Interviewer: The target is a bacterial thioesterase, with this sequence: MFETYRGIVYPQQEDHMGHMNVAWYTSKFDEATWHMLAHIGITPAYIRESNKGMAALEITYKYLAEVSAGDLLVVRSEIKEVRDKTILFKHTMFEAINDTPVATMQAVGMHMDREIRKSCPFPPHVKERCETLLLEPTA

The starting minibinder is: SSIFDRPMPEEELKSMYPIFERVLKRVLDYFEKNPMPEERFEKISSRSEKFYNSAVKNGDKKAAEETMRLYLRAERYYERSQ

The predicted pose of the binder on its target:
């Protein structure tokens, strides 16, 4: 797993029950997804220059523990599988002091040509980075 | 029922094989000098099996032989790590 987000729960992110709202778990996982995509070569510049991006086909969230304002969070990510046009990936959110998992997101991402609105193969360097993350030790 | 519960389509296996071969050679260069964890050998074995079976099914003798050669390297490095 590699780090893709680090932050804190702000008071504005709590619901009326005094815990971080579900929407803010989703928001922080979205930030992690952007960092993960950049790590495999799907950067904002790549999207702008190629007019190709990513769409989610399937997302599964699991909420394991509540967090509150002032709690420190880290998200670590992994590539679980790569295919010609799709990736399976997982984010795990941890409470950073105790290294306790508090939520997960697993998703299938699809590479899209934004001009023609159809799926398209990943470029070779993205496939290679994904395969590398599958087979090599993580630092 | 995720899309990844289904076997990888043959066209995708063929397109991914050159990537797998190139990456696995680099990974094995690392494990020539470092111990191989069981989890890593299991991932290498599972992926090698997929590409080997596809190569055999499609009559691609060169790909089947190369995949077997790479797998046997992985097995040798794993066994010496025990």
């Amino acid at each position: 797993m590699f780090e893709t987000y680090r932050g804190i729960v702000y008071p504005q992110q709590e619901d009326h029950m005094g815990h971080m709202n579900v929407a803010w778990y989703t928001s922080k996982f979205d930030e992690a997804t952007w960092h993960m995509l950049a790590h495999i070569g799907i950067t904002p510049a790549y999207i702008r220059e190629s007019n190709k991006g990513m769409a989610a086909l399937e997302i599964t969230y699991k909420y394991l523990a509540e967090v509150s304002a002032g709690d420190l969070l880290v998200v670590r990510s992994e590539i679980k599988e790569v295919r010609d046009k799709t990736i399976l990936f997982k984010h795990t959110m941890f409470e950073a002091i105790n290294d306790t998992p508090v939520a997960t997101m697993q998703a299938v991402g699809m590479h899209m040509d934004r001009e023609i609105r159809k799926s398209c193969p990943f470029p070779p360097h993205v496939k290679e980075r994904c395969e590398t993350l599958l087979l090599e030790p993580t630092a | 029922s995720s899309i990844f519960d289904r076997p990888m389509p043959e066209e995708e296996l063929k397109s991914m094989y050159p990537i797998f071969e190139r990456v696995l050679k680099r990974v094995l260069d690392y494990f020539e000098k470092n111990p191989m964890p069981e989890e890593r050998f299991e991932k290498i074995s599972s992926r090698s099996e997929k590409f080997y079976n596809s190569a055999v099914k499609n009559g691609d003798k060169k790909a089947a032989e190369e995949t077997m050669r790479l797998y046997l390297r992985a097995e040798r490095y794993y066994e010496r790590s025990q």

Designer: Every structure and every verdict on binding here comes from computation, not measurement.

Interviewer: I need a binder at least as good as the start, our baseline. Does phenylalanine in place of Ile44 clear that bar?

Designer: No, it is predicted to fall far short. Ile44, in the binder's second helix, only grazes the target's Leu135. The variant has no reliable pose, perhaps because a rigid ring needs more room than this spot offers.

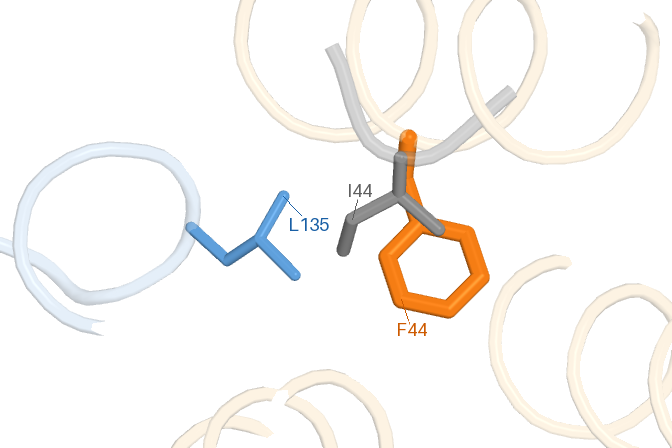
Phenylalanine in place of Ile44, overlaid on the baseline pose near Leu135, with the old side chain gray, the new one orange and target residues blue. Dashes in these pictures mark polar contacts in a single prediction; the text follows the consensus of the predictions, so the two can differ.

Interviewer: What do lysine in place of Phe20 and tyrosine in place of Val23 do to binding?

Designer: They weaken predicted binding greatly. Both first-helix residues rest on the target's Leu135, and Val23 also meets Glu128, Glu131 and Thr132. No convincing complex emerges. A charge against leucine or a bulky ring in valine's space could each be responsible.

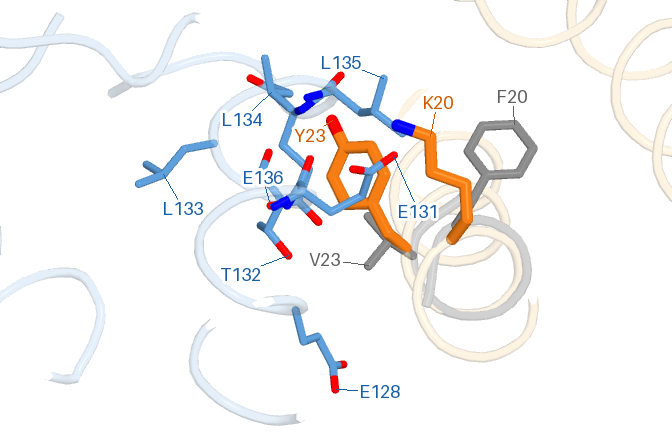
Lysine at 20 and tyrosine at 23, overlaid near the target's Glu128, Glu131, Thr132 and Leu135.

Interviewer: Suppose I introduce only methionine in place of Phe20. What happens?

Designer: Predicted binding drops sharply, and the pose becomes uncertain. Methionine is hydrophobic too, so greasiness alone seems insufficient. The flat, rigid ring probably matters for covering the target's Leu135 or supporting the binder's fold.

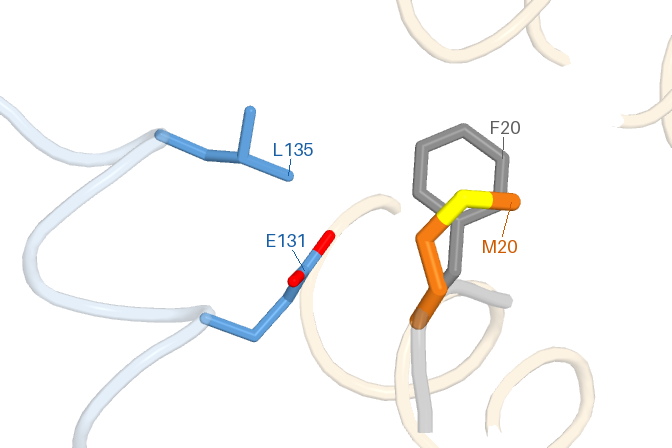
Methionine in place of Phe20, overlaid near the target's Glu131 and Leu135.

Interviewer: Does a variant with leucine in place of Phe4, proline in place of Arg6 and tyrosine in place of Arg47 match the baseline?

Designer: No, it ranks far lower in the prediction, with no dependable pose. Phe4, in the opening loop, lies against the target's Glu81, Arg83, Thr86, Ile87, Leu88 and Val108. Arg6 makes a backbone hydrogen bond to target Arg83, and Arg47, in the second helix, forms salt bridges with Glu81 and Glu131. This step shrinks a side chain, constrains the loop and removes a charge, so blame can't be assigned.

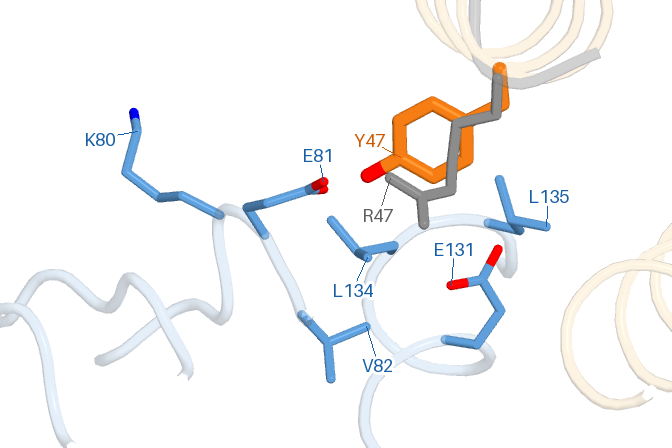
Tyrosine in place of Arg47, overlaid near the target's Glu81, Glu131 and Leu135.

Interviewer: What does lysine in place of Ser46 do?

Designer: It weakens predicted binding. Neither residue keeps contact with the target from this second-helix position. Elsewhere, the binder's Arg26 loses its salt bridge to Glu136, but the contacts don't show why.

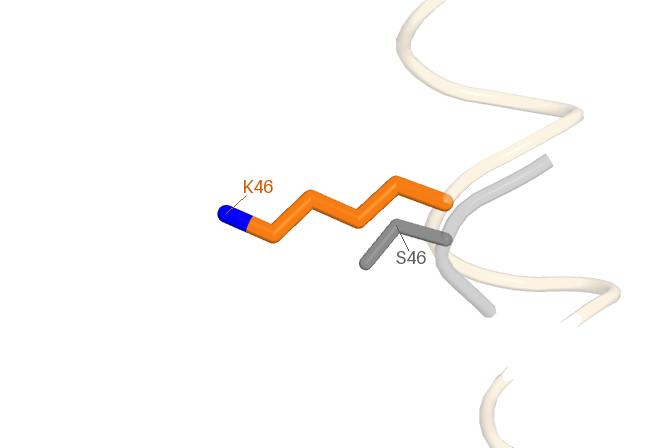
Lysine in place of Ser46, with no target residue near enough to draw.

Interviewer: Say I put alanine in place of Arg22, phenylalanine in place of Tyr30 and aspartate in place of Phe31. What happens?

Designer: Expected binding falls steeply, and the binder can't be placed reliably. Along the first helix, Arg22 pairs with the target's Glu128, while both rings lean on Pro137. Alanine cannot form that salt bridge, and aspartate is a poor partner for proline's nonpolar ring. Either might contribute.

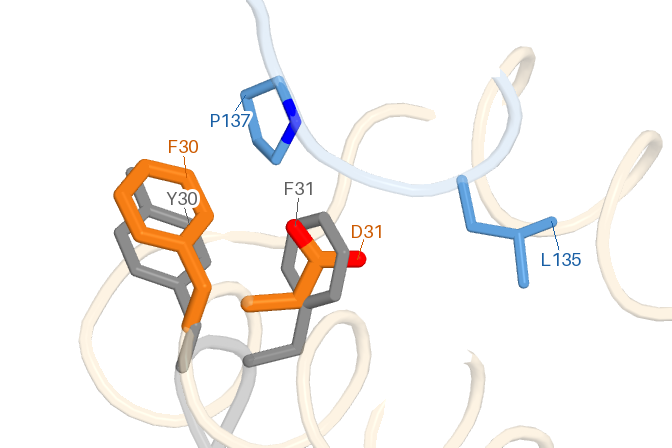
Phenylalanine at 30 and aspartate at 31, overlaid near the target's Leu135 and Pro137.

Interviewer: Do aspartate in place of Arg40 and lysine in place of Glu79 clear the bar?

Designer: No, the pair is predicted to miss it widely. Arg40, in the second helix, hydrogen-bonds to the target's backbone at Leu134, Leu135 and Glu136. The binder's Glu79, in the third helix, has no lasting target contact. With two charges reversed and no trustworthy pose, I can't single out either substitution.

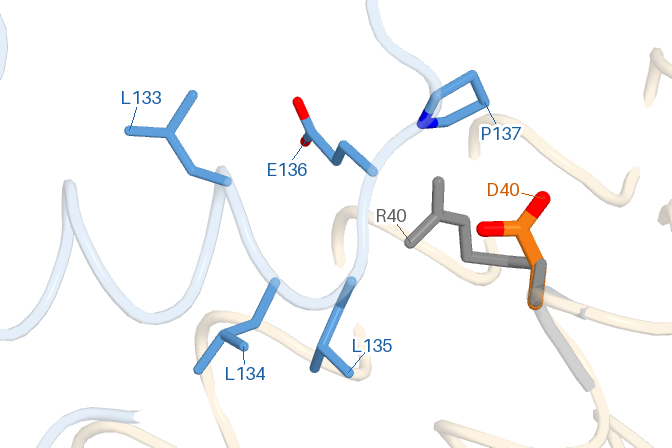
Aspartate in place of Arg40, overlaid near the target's Leu133 through Pro137.

Interviewer: What does threonine in place of Arg47 do to binding?

Designer: It weakens it severely in the model, leaving the pose unresolved. Arginine bridges the target's Glu81 and Glu131 and lies against Leu135. Threonine is short and neutral, so this lone substitution suggests that reach and positive charge matter here.

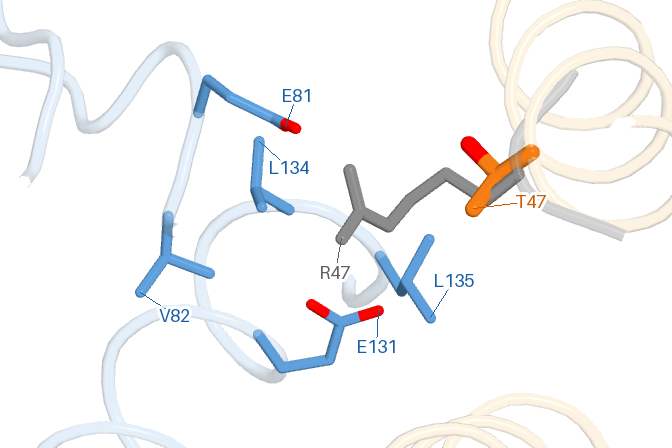
Threonine in place of Arg47, overlaid near the target's Glu81, Glu131 and Leu135.

Interviewer: And if I introduce glutamate in place of Val27 and lysine in place of Arg40?

Designer: Predicted binding decreases greatly, with no credible pose. Val27, in the first helix, touches the target's Leu135 and Glu136, so glutamate would put an acid beside a leucine and another acid. Lysine keeps Arg40's charge but may not reproduce its backbone hydrogen bonds. Their effects can't be separated.

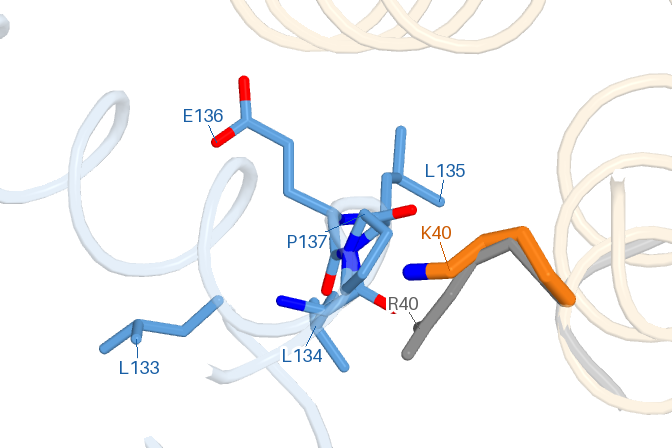
Lysine in place of Arg40, overlaid near the target's Leu133 through Pro137.

Interviewer: Is arginine in place of Lys43 at least as good as the baseline?

Designer: Yes, it is predicted to surpass it by far. From the second helix, lysine merely brushes the target's Leu134 and Leu135. Arginine forms a salt bridge with Glu78 and a hydrogen bond to the backbone of Leu134. The charge is unchanged, so the gain probably comes from its broad guanidinium group, which can serve several acceptors. Elsewhere, binder Ile3 gains contact with Thr86, and binder Ser2 loses its hydrogen bond to Glu58. This becomes the baseline.

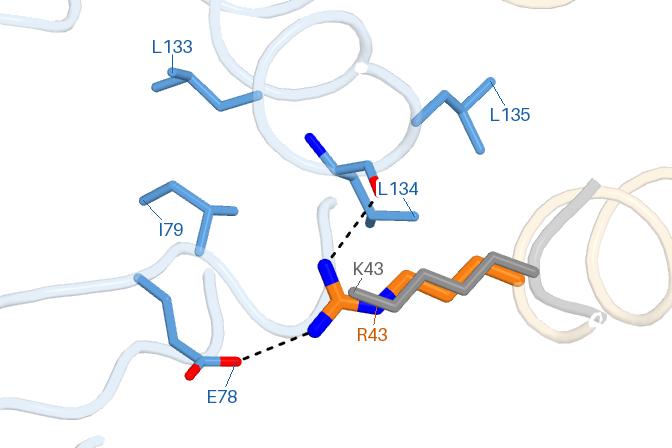
Arginine in place of Lys43, with the target's Glu78, Ile79, Leu133, Leu134 and Leu135.

Interviewer: What does leucine in place of Arg26 do?

Designer: It weakens computed binding greatly, and no firm pose remains. Arg26 reaches from the first helix to pair with the target's Glu128. Leucine offers that acid neither charge nor hydrogen bonds, a likely reason for the loss.

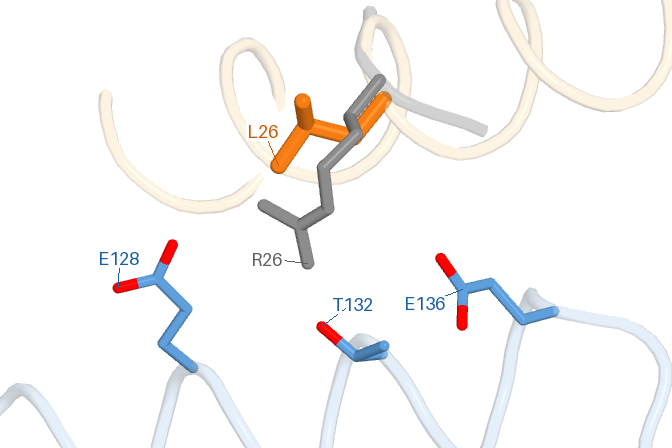
Leucine in place of Arg26, overlaid near the target's Glu128, Thr132 and Glu136.

Interviewer: Suppose I introduce leucine in place of Arg6 and lysine in place of Glu10. What happens?

Designer: Predicted binding increases, and both carry forward. Leucine keeps the hydrogen bond to the target's Arg83, since that uses the binder's backbone. Position 10, in the first helix, stays off the target. Nearby, binder Ser15 gains hydrogen bonds to Asp84 and Lys127, and Met16 meets Val82, while Ile3 leaves Val108 and Val23 leaves Thr132. Removing a positive charge near Arg83 may help, but neither substitution is tested alone.

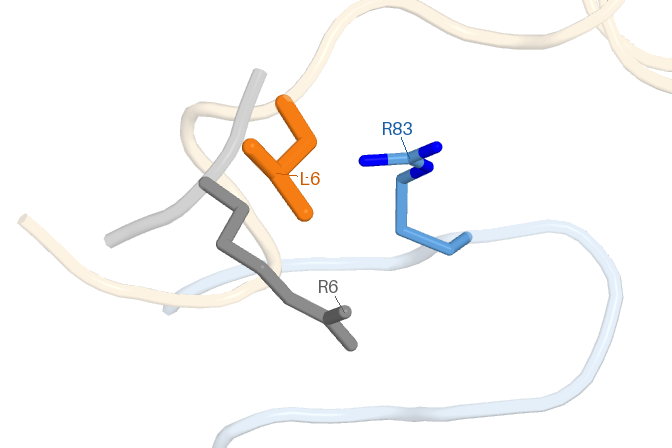
Leucine in place of Arg6, beside the target's Arg83.

Interviewer: Do tyrosine in place of Glu12, leucine in place of Ile19 and tyrosine in place of Arg43 clear the new bar?

Designer: No, they are predicted to fall far below it, without a believable pose. In the first helix, Glu12 forms a salt bridge with the target's Arg83, and Ile19 nestles against Lys127, Glu128 and Glu131. Arg43 bonds to Glu78 and the backbone of Ile79 and Leu134. Neither tyrosine can keep a salt bridge, and leucine changes the packing shape, so several causes are plausible.

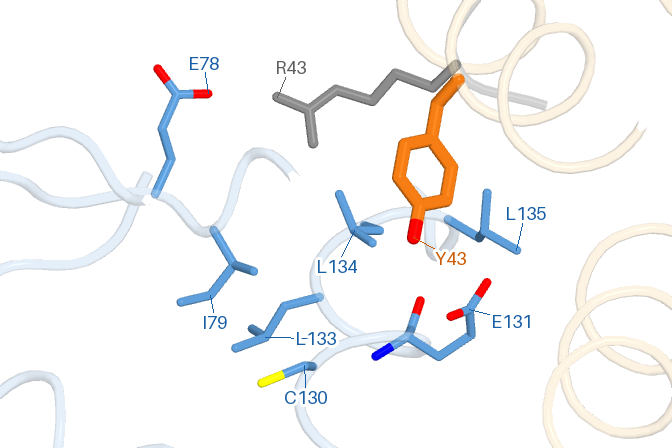
Tyrosine in place of Arg43, overlaid near the target's Glu78, Ile79 and Leu134.

Interviewer: What does glutamate in place of Leu72 do to binding?

Designer: It weakens predicted binding greatly. Neither residue holds a target contact from the third helix, so the interface doesn't explain it. Perhaps a charge here disturbs the packing of the binder's own helices.

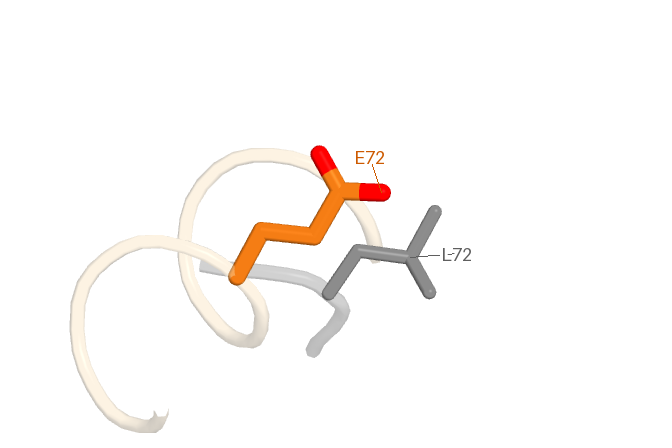
Glutamate in place of Leu72, with no target residue near enough to draw.

Interviewer: Say I put serine in place of Pro37, aspartate in place of Arg40 and alanine in place of Ser45. What happens?

Designer: Predicted binding increases, and all three join the baseline. Position 40 trades hydrogen bonds to the backbone of the target's Leu134 and Glu136 for bonds to Thr138, including its backbone. Ser37, in the loop before the second helix, lightly touches Thr138, while position 45 remains out of contact. The binder's Glu39 now meets Thr138, Leu24 meets Leu135, and Val23 regains Thr132. Against that, Arg26 and Val27 let go of Glu136, and Arg43 loses its Glu78 salt bridge.

Aspartate at 40 also appears in an earlier losing pair, so its value may depend on context, such as having Arg43 to hold the target's backbone. No single substitution can take the credit.

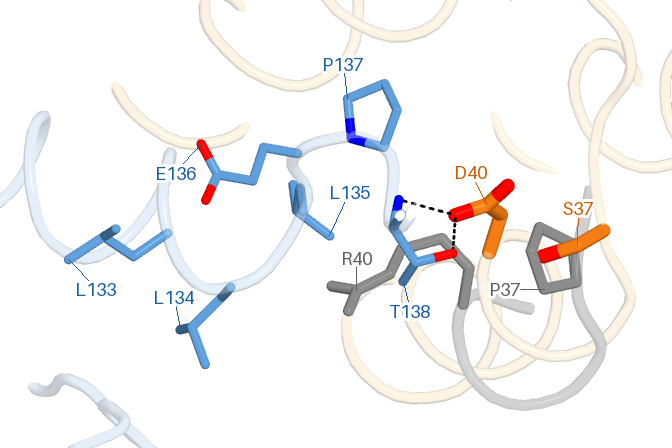
Serine at 37 and aspartate at 40, with the target's Leu133 through Thr138.

Interviewer: Does proline in place of Val23 keep up with that baseline?

Designer: No, the prediction puts it far behind, with no settled pose. Valine fits against the target's Glu131, Thr132 and Leu135. Proline lacks the amide hydrogen a helix needs, and probably distorts the first helix right at the interface.

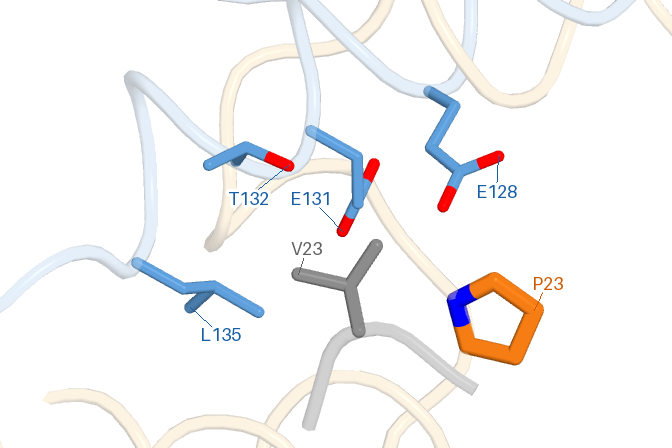
Proline in place of Val23, overlaid near the target's Glu131, Thr132 and Leu135.

Interviewer: What do asparagine in place of Phe4 and lysine in place of Met16 do?

Designer: They weaken modelled binding greatly. Phe4 covers the target patch around Ile87, Leu88 and Val108, and Met16, in the first helix, touches Val82, Arg83, Asp84 and Lys127. Neither replacement holds any contact. Binder Leu6 and Met8 also release Arg83, and Ser15 releases Asp84, though Ile19 picks up Pro124. Losing nonpolar surface at either position could loosen this end.

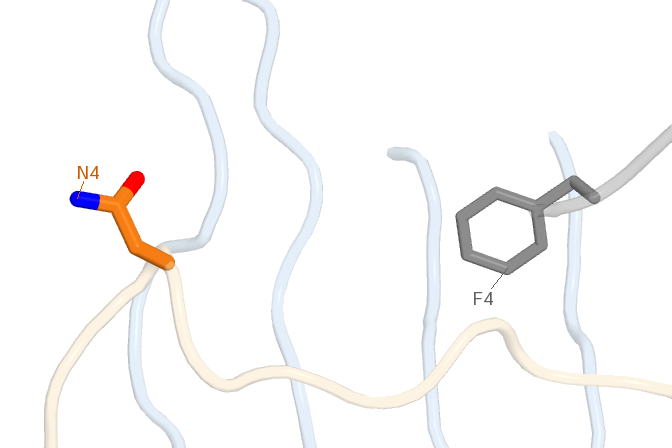
Asparagine in place of Phe4, with the old binder overlaid on the new pose and no target residue near enough to draw.

Interviewer: And if I introduce alanine in place of Ile19 and methionine in place of Ser37?

Designer: Expected binding decreases sharply. Alanine loses isoleucine's contacts with the target's Lys127, Glu128 and Glu131, and methionine loses serine's faint touch on Thr138. Binder Phe20 also leaves Glu131, and Arg43 loses its bonds to the backbone of Leu133 and Leu134. Alanine may be too small to fill the space, though methionine could contribute.

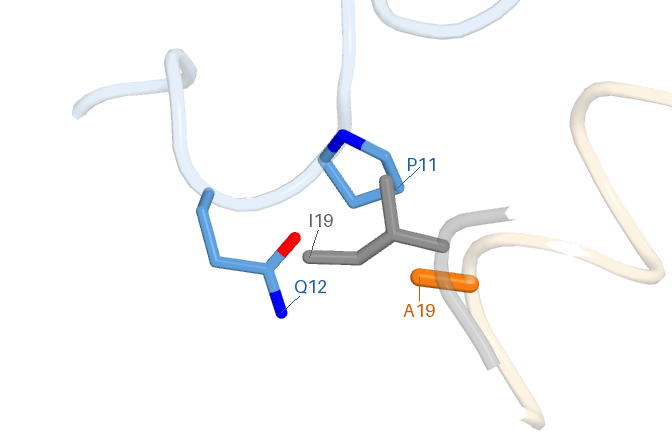
Alanine in place of Ile19, with the old binder overlaid on the new pose and the target's Pro11 and Gln12 drawn.

Interviewer: Which design comes out best?

Designer: The one with Leu6, Lys10, Ser37, Asp40, Arg43 and Ala45. It is predicted to bind far better than the start, with a confidently modelled interface. Its sequence is: SSIFDLPMPKEELKSMYPIFERVLKRVLDYFEKNPMSEEDFERIASRSEKFYNSAVKNGDKKAAEETMRLYLRAERYYERSQ

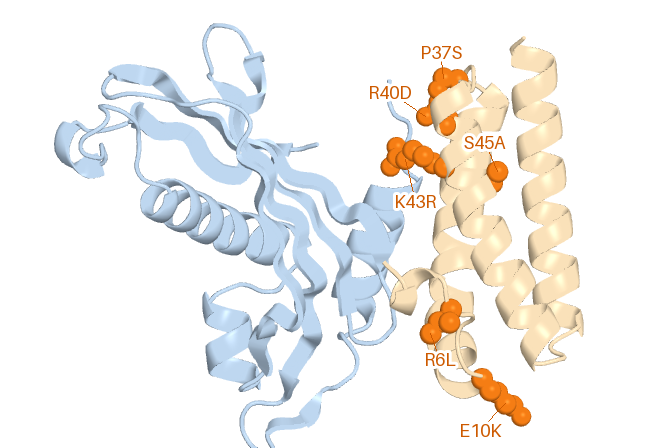
The final complex, with the target pale blue, the binder pale orange and the side chains that differ from the start as orange spheres.

Interviewer: So what does this target want from a binder?

Designer: The predictions favor nonpolar packing on its Leu135, from the binder's aromatic Phe20 and aliphatic Val23, Leu24 and Val27. Around that, they favor arginines: at 26 for the target's Glu128, at 47 for Glu81 and Glu131, and at 43 for the backbone around Leu134.

Other contacts are supported only by combined substitutions. At one end, binder Phe4 covers the Leu88 and Val108 patch, Glu12 pairs with Arg83, and Met16 and Ile19 lie against Lys127. Arg22 adds a salt bridge to Glu128. At the other end, rings at 30 and 31 meet Pro137, and Asp40 hydrogen-bonds to Thr138.

The predictions argue against neutral replacements for those key arginines, losing the ring at 20, adding one at 44, or putting proline at 23. They also disfavor lysine at 46 and glutamate at 72, even though neither position touches the target.